Q: The target is the bacterial large ribosomal subunit protein uL22: MSEKVRALHKNSNISPQKAGLMADAIRGLNVDRAIAVLALSPTKSARLYEKVLKSAIANAEQNHGLDVDALFVSEAKADAGMTLKRFRPKGMGRMRKRFHRHSHLTVSVSERG
The starting binder is a nanobody: QVQLQESGGGLVQPGGSLRLSCAASGFLLMLRAMNWVRQAPGEGREWVSSITGIDGTTYYADSVKGRFTIARDNVKNTLYLLMDSLKSDDTAVYYCARSTGRSMFNVELYHSWGQGTQVTVSS

The predicted pose of the binder on its target:
């Protein structure tokens, strides 16, 4: 008897590569441990995933009646979102390309067995 | 090891104030629905107040509304009950307990309990 409760934050201002490292760090952990890992990390991706994970936990507890003691991160991923091309002056009349990548952040929680 | 330990009870005069504490270990308090329950001598257990996990929405029994405040400190992993305008009817042993969000108002379904702290309001 497992429900999967998902939270999604679209087009977060973080690259999929950086977000993916944080997703890897929390995938499979029980939610207490996952929150602790995110809280100790000083990165922007940790703050973003903390918000997404808390959203999934709150929904699981309040709307689905799931037991928080049994919840674990059953899904954590970052998919490529939009990419903004930015140009910066580099002197002497030239412009430098910059890419601002965004990610769709997904976290799901489920009860273990 | 999940543990809850209440403290802060004592003897006060009517109209007085107390702050009860419930220190939690073995789990993150902010992720669970947490509850205060009291039991007066010879009486059954009475639900007093609850706070939901994450968003911290608070609920109060009619008998304590406007006088008691439930709060938590997520850094210290501690639940509080701030009691003002105490009455003799508030005399009881106060317990903190965990629940799910769904079972928050059903004391029979609470699944971790502290040992309690005595509050006595006497003239």
């Amino acid at each position: 008897m497992s429900e999967k409760v998902r939270a999604l934050h679209k087009n977060s201002n973080i690259s999929p590569q950086k977000a993916g490292l944080m997703a890897d760090a929390i995938r499979g952990l029980n939610v207490d441990r996952a929150i602790a890992v995110l809280a100790l990390s000083p990165t922007k991706s940790a703050r973003l995933y903390e918000k997404v994970l808390k959203s999934a936990i709150a929904n699981a507890e309040q709307n689905h009646g799931l037991d928080v003691d049994a919840l674990f991160v059953s899904e954590a991923k970052a998919d490529a979102g939009m990419t903004l091309k930015r140009f910066r002056p580099k002197g002497m009349g030239r412009m430098r390309k910059r890419f601002h990548r965004h990610s769709h952040l997904t976290v799901s929680v489920s009860e273990r067995g | 090891q999940v543990q809850l330990q209440e403290s802060g009870g004592g003897l006060v005069q009517p109209g007085g104030s107390l702050r009860l504490s419930c220190a939690a270990s073995g789990f993150l308090l902010m992720l669970r629905a947490m509850n205060w329950v009291r039991q007066a001598p010879g009486e059954g257990r009475e639900w007093v107040s609850s706070i939901t996990g994450i968003d911290g929405t608070t609920y109060y029994a009619d008998s304590v509304k406007g006088r008691f405040t439930i709060a938590r400190d997520n850094v210290k992993n501690t639940l509080y009950l701030l009691m003002d305008s105490l009455k003799s009817d508030d005399t009881a042993v106060y317990y903190c307990a965990r629940s799910t969000g769904r079972s928050m108002f059903n004391v029979e379904l609470y699944h971790s309990w502290g040992q309690g702290t005595q509050v006595t309001v006497s003239s």
How does it sit on the target?

A: All structures and outcomes here are a structural model's predictions, plausible but untested by experiment. Numbering runs sequentially along each chain, with no antibody scheme.

The site is mostly helical. In the binder's CDR1, Leu28 rests against target Asp32 and Ile35, Met30 against Lys54, and Leu31 against Val31, Asp32 and Ile57. Binder Arg32 forms salt bridges with target Asp32 and Asp69 and touches Val68, while the backbone of binder Ala33 hydrogen-bonds to target Glu61. In CDR2, Ile54 lies on target Lys54, Ile57 and Ala58, and Asp55 hydrogen-bonds to target Gln62. In CDR3, Arg98 pairs with target Asp69, and Arg102 touches target Gly65.

Q: Call the best design so far the template. Where does the variant with arginine in place of Gly53 stand against it?

A: Level in predicted binding, so the template stays. Glycine only brushes target Glu61 and Gln62, whereas arginine forms a salt bridge with Glu61 and hydrogen-bonds to the backbone of Ala58. Binder Thr100 and Arg102 gain contacts too, but Ile54 leaves target Ile57 and Ala58, and binder Asp55 loses its hydrogen bond. Gains and losses may cancel.

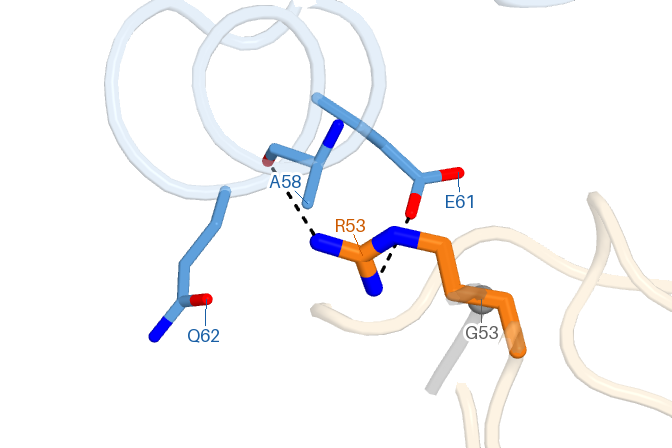
Arginine (orange) in place of Gly53 (gray), with target Ala58, Glu61 and Gln62 in blue. The close-ups each come from a single predicted structure, whose polar contacts are dashed; only those that persist from model to model count as bonds in the text.

Q: How would you classify the effect on binding of tyrosine in place of Arg32?

A: Greatly decreased, by prediction. Arginine links target Asp32 and Asp69, and with tyrosine the binder cannot be placed reliably. A neutral ring is probably a poor partner for these carboxylates.

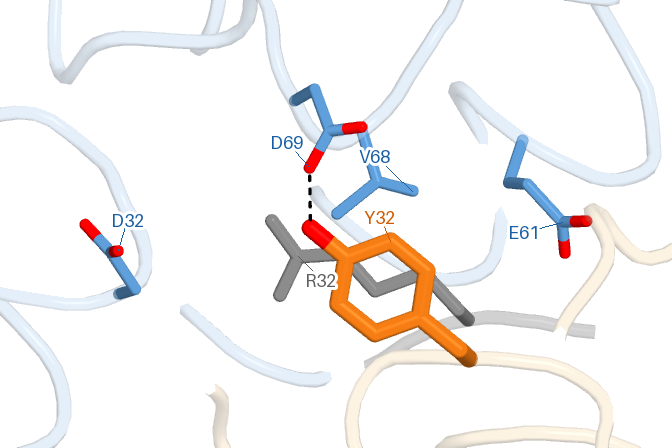
Tyrosine in place of Arg32, with target Asp32, Glu61, Val68 and Asp69.

Q: True or false: tryptophan in place of Ala33 strengthens binding.

A: False; predicted binding is essentially unchanged, and alanine stays. The backbone hydrogen bond to target Glu61 gives way to a glancing touch. Binder Ile54 also leaves target Ile57, and binder Asp55 leaves target Gln62. The contacts don't explain why this costs so little.

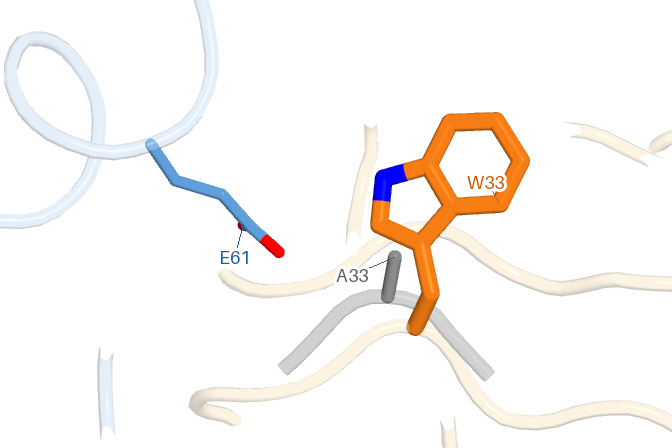
Tryptophan in place of Ala33, with target Glu61.

Q: With lysine in place of Arg32 and leucine in place of Ile54, does the nanobody bind more or less avidly?

A: Far less avidly, the model suggests. No dependable arrangement emerges to compare with arginine's salt bridges and isoleucine's fit on target Lys54, Ile57 and Ala58. Both substitutions are conservative, and this variant cannot separate their effects.

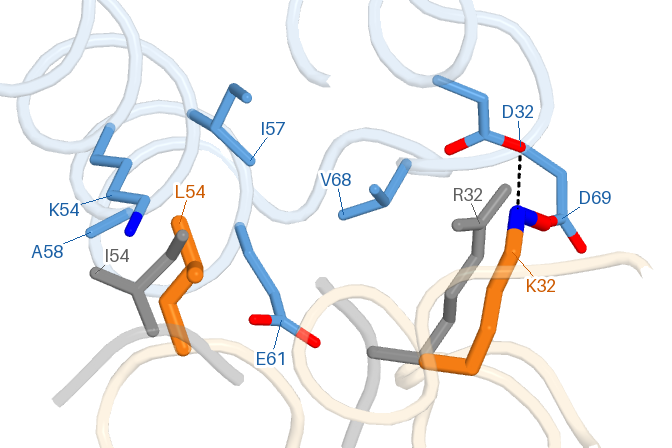
Lysine in place of Arg32 and leucine in place of Ile54, with target Asp32, Lys54, Ile57, Ala58 and Asp69.

Q: Would valine in place of Leu31 leave binding unaffected?

A: No, binding is expected to drop. Leucine reaches target Val31, Asp32 and Ile57, but valine rests on Val68 instead, and binder Met30 loses target Lys54. The shorter side chain seems to fit this largely nonpolar patch less well.

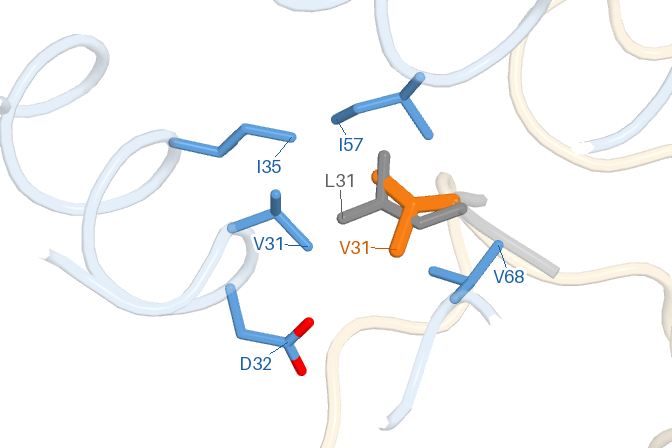
Valine in place of Leu31, with target Val31, Asp32, Ile57 and Val68.

Q: What's lysine in place of His111 likely to do to binding?

A: Enhance it, by prediction, and this variant becomes the template. Histidine, in CDR3, hardly reaches target Asp69, while lysine forms salt bridges with Asp67 and Asp69. A longer, reliably positive side chain plausibly suits this acidic stretch.

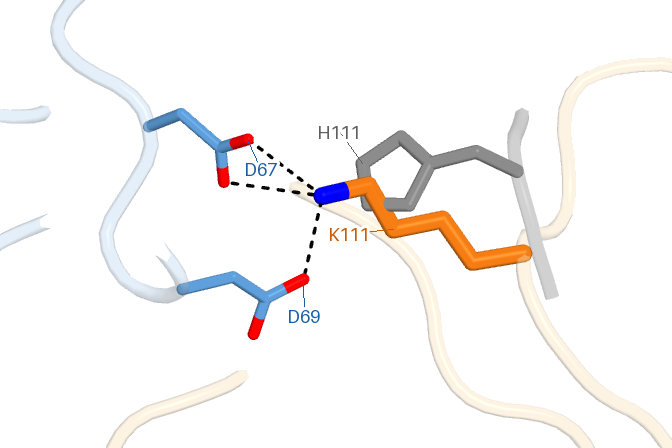
Lysine in place of His111, with target Asp67 and Asp69.

Q: Where does the variant with phenylalanine in place of Leu31 and histidine in place of Arg32 stand?

A: Far behind the template in computed binding, with its position on the target uncertain. Phenylalanine may crowd leucine's nonpolar patch, and mostly neutral histidine may fail to replace arginine's salt bridges. Either could be responsible.

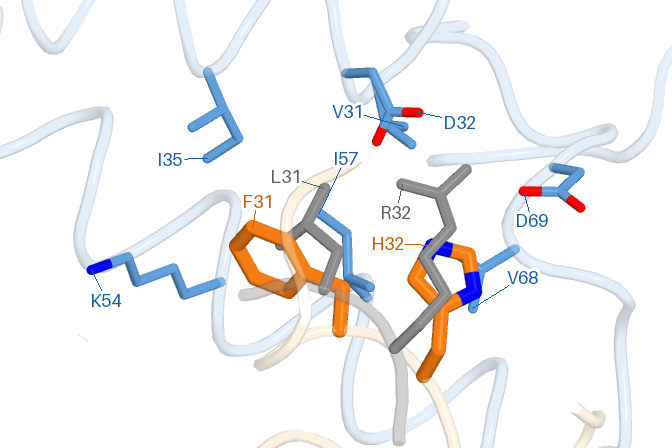
Phenylalanine in place of Leu31 and histidine in place of Arg32, with target Val31, Asp32, Ile57 and Asp69.

Q: Is binding increased, decreased or unchanged with histidine in place of both Phe27 and Leu31?

A: Sharply decreased in the model, which settles on no clear complex. Binder Phe27 only grazes target Asp32, whereas Leu31 is well engaged. Polarity at position 31 is therefore the likelier cause, though this pair doesn't isolate it.

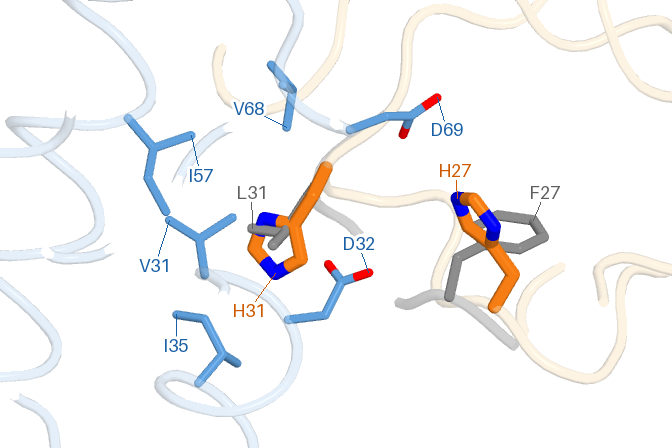
Histidine in place of both Phe27 and Leu31, with target Val31, Asp32, Ile35 and Ile57.

Q: True or false: asparagine in place of Arg32 strengthens binding.

A: False; predicted binding gets much weaker. The salt bridges with target Asp32 and Asp69 vanish, leaving a faint touch on Asp69. Asparagine is polar, but apparently lacks the necessary reach and charge.

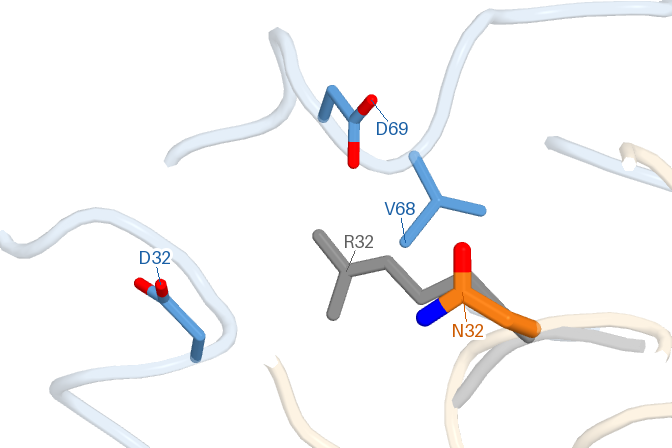
Asparagine in place of Arg32, with target Asp32, Val68 and Asp69.

Q: With isoleucine in place of Leu31, is binding more or less avid?

A: Less avid, as modelled. Isoleucine keeps target Asp32 but trades Val31 and Ile57 for Val68, and binder Met30 again loses target Lys54. It matches leucine in size but branches nearer the backbone, like valine, so shape appears to matter.

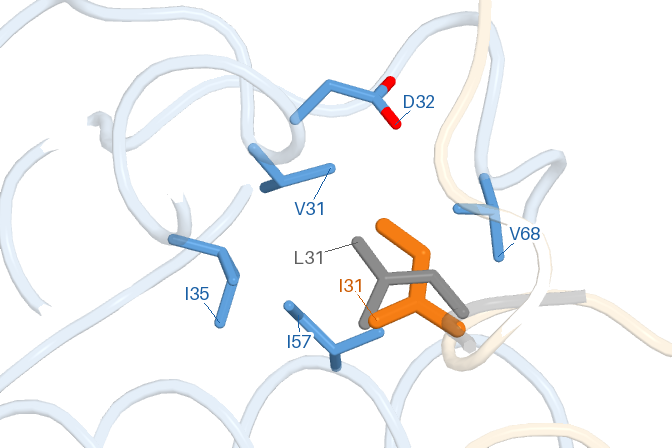
Isoleucine in place of Leu31, with target Val31, Asp32, Ile57 and Val68.

Q: Is it true that alanine in place of Gly53 would leave binding unaffected?

A: No, binding is predicted to rise, and alanine joins Lys111 in the template. Neither glycine nor alanine touches the target steadily here, and binder Lys111 loses its salt bridges, so the contacts don't explain the gain. A methyl group might steady CDR2 without the rearrangement that arginine brings.

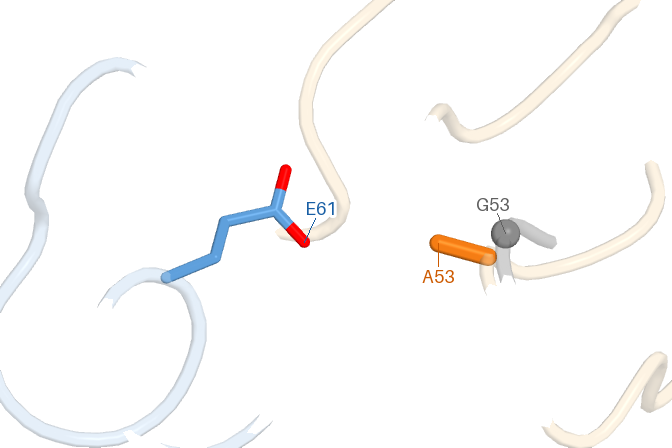
Alanine in place of Gly53, with target Glu61.

Q: What are tyrosine in place of Arg32 and aspartate in place of Glu108 likely to do?

A: Greatly diminish predicted binding, leaving no trustworthy placement. Binder Glu108 has no lasting target contact, whereas Arg32 bridges target Asp32 and Asp69. Tyrosine alone is already very costly, so it probably accounts for the drop.

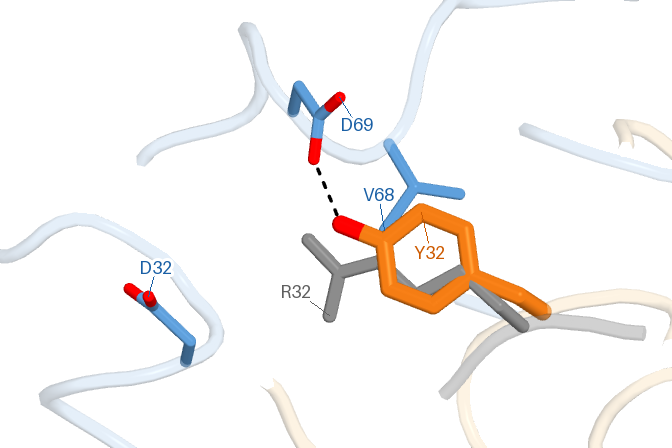
Tyrosine in place of Arg32, with target Asp32, Val68 and Asp69.

Q: Where does valine in place of Thr100 leave the binder relative to the template?

A: Behind it in predicted binding. Threonine skims target Glu61, and valine skims Glu61, Gly65 and Leu66. Binder Lys111 even regains its salt bridges, so the contacts offer no clear reason for the loss.

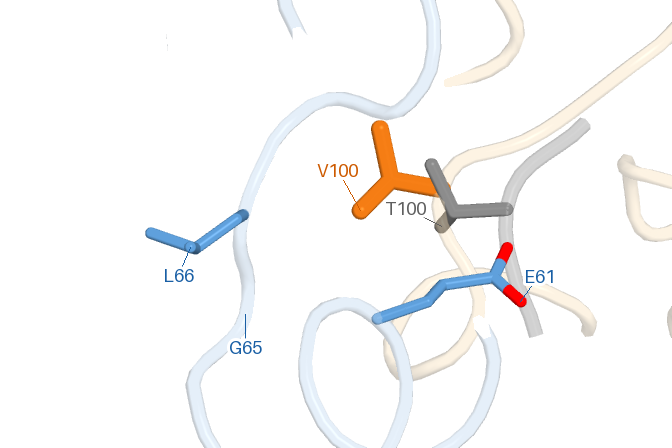
Valine in place of Thr100, with target Glu61, Gly65 and Leu66.

Q: How would you classify the effect of histidine in place of Leu31 on its own?

A: Computed binding is greatly decreased. In this template leucine nestles against target Val31, Asp32, Ile35 and Ile57, while histidine leaves the binding mode unresolved. A polar ring probably suits that surface poorly, and it does harm even with binder Phe27 intact.

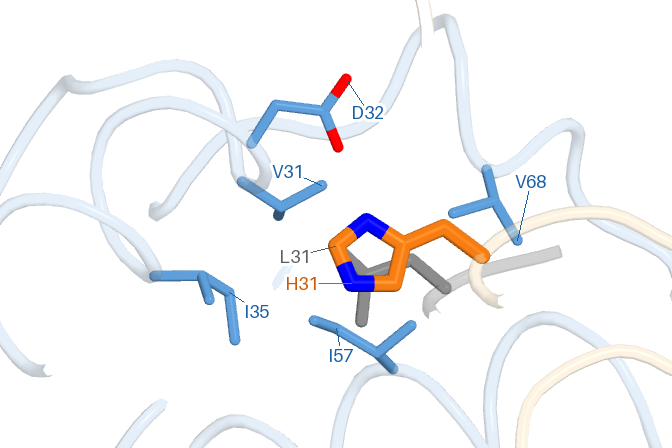
Histidine in place of Leu31, with target Val31, Asp32, Ile35 and Ile57.

Q: True or false: glutamine in place of Met30, together with leucine in place of Gly101, strengthens binding.

A: True, predicted binding improves, and both enter the template. Methionine leans on target Lys54, whereas glutamine hydrogen-bonds to it. Leucine keeps glycine's backbone hydrogen bond to target Glu61 and adds packing against that residue. Either substitution, or both, could supply the gain.

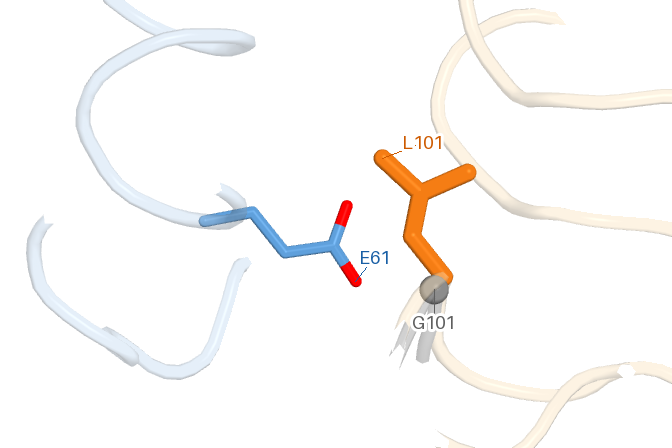
Leucine in place of Gly101, with target Glu61.

Q: With only lysine in place of Arg32, does the nanobody bind more or less avidly?

A: Much less avidly, by prediction, and with no reliable placement. Lysine keeps the charge, so bridging target Asp32 and Asp69 probably also needs arginine's longer reach and broad guanidinium group.

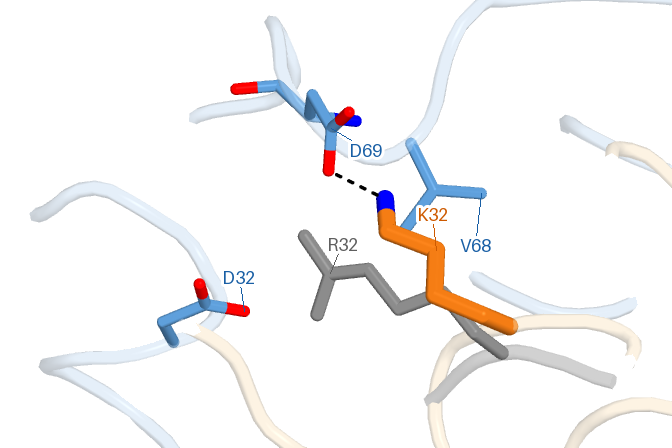
Lysine in place of Arg32, with target Asp32, Val68 and Asp69.

Q: Would leucine in place of Phe27, with phenylalanine in place of Leu28, leave binding unaffected?

A: No, predicted binding drops steeply, so the template stays. Binder position 27 still only grazes target Asp32. Position 28 keeps its backbone hydrogen bond to target Asp32 and its packing against Asp32 and Ile35, and adds Ala36. Binder Arg102 gains target Gly65, and binder Lys111 pairs with target Asp69. These added contacts don't explain the loss, and neither substitution can be singled out.

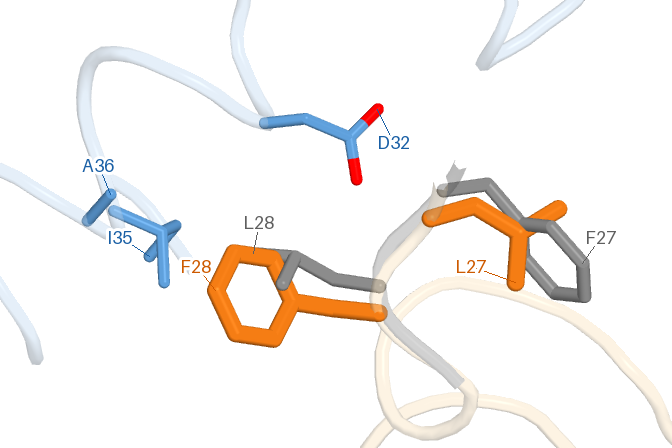
Leucine in place of Phe27 and phenylalanine in place of Leu28, with target Asp32, Ile35 and Ala36.

Q: Which design ranks best overall, and how does it compare with the start?

A: This one: QVQLQESGGGLVQPGGSLRLSCAASGFLLQLRAMNWVRQAPGEGREWVSSITAIDGTTYYADSVKGRFTIARDNVKNTLYLLMDSLKSDDTAVYYCARSTLRSMFNVELYKSWGQGTQVTVSS

It carries Gln30, Ala53, Leu101 and Lys111, and is predicted to bind far better than the start, through a confidently modelled interface.

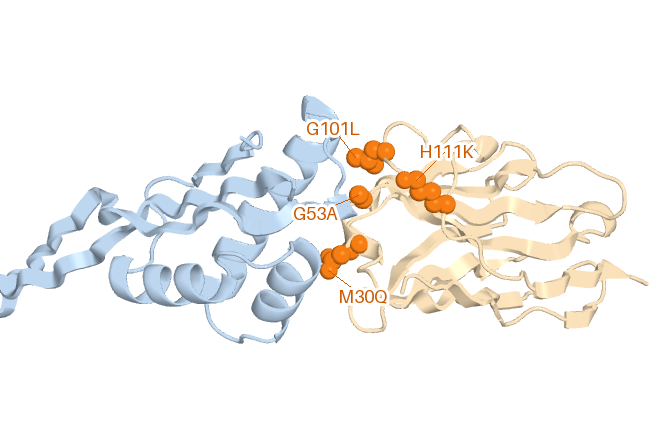
The final complex, with the target pale blue, the binder pale orange and the changed side chains as orange spheres.

Q: What does this target want from a binder?

A: The predictions favor arginine at binder position 32, spanning target Asp32 and Asp69, and leucine at 31, against target Val31 and Ile57. Binder Leu28 and Ile54 supply further nonpolar packing, and Arg98 also pairs with target Asp69. The predictions also favor small alanine at 53, glutamine at 30 together with leucine at 101, and lysine at 111, although its salt bridges come and go. They disfavor every replacement tried for binder Arg32, even lysine, as well as beta-branched residues or histidine at 31, valine at 100, and exchanging the side chains at 27 and 28.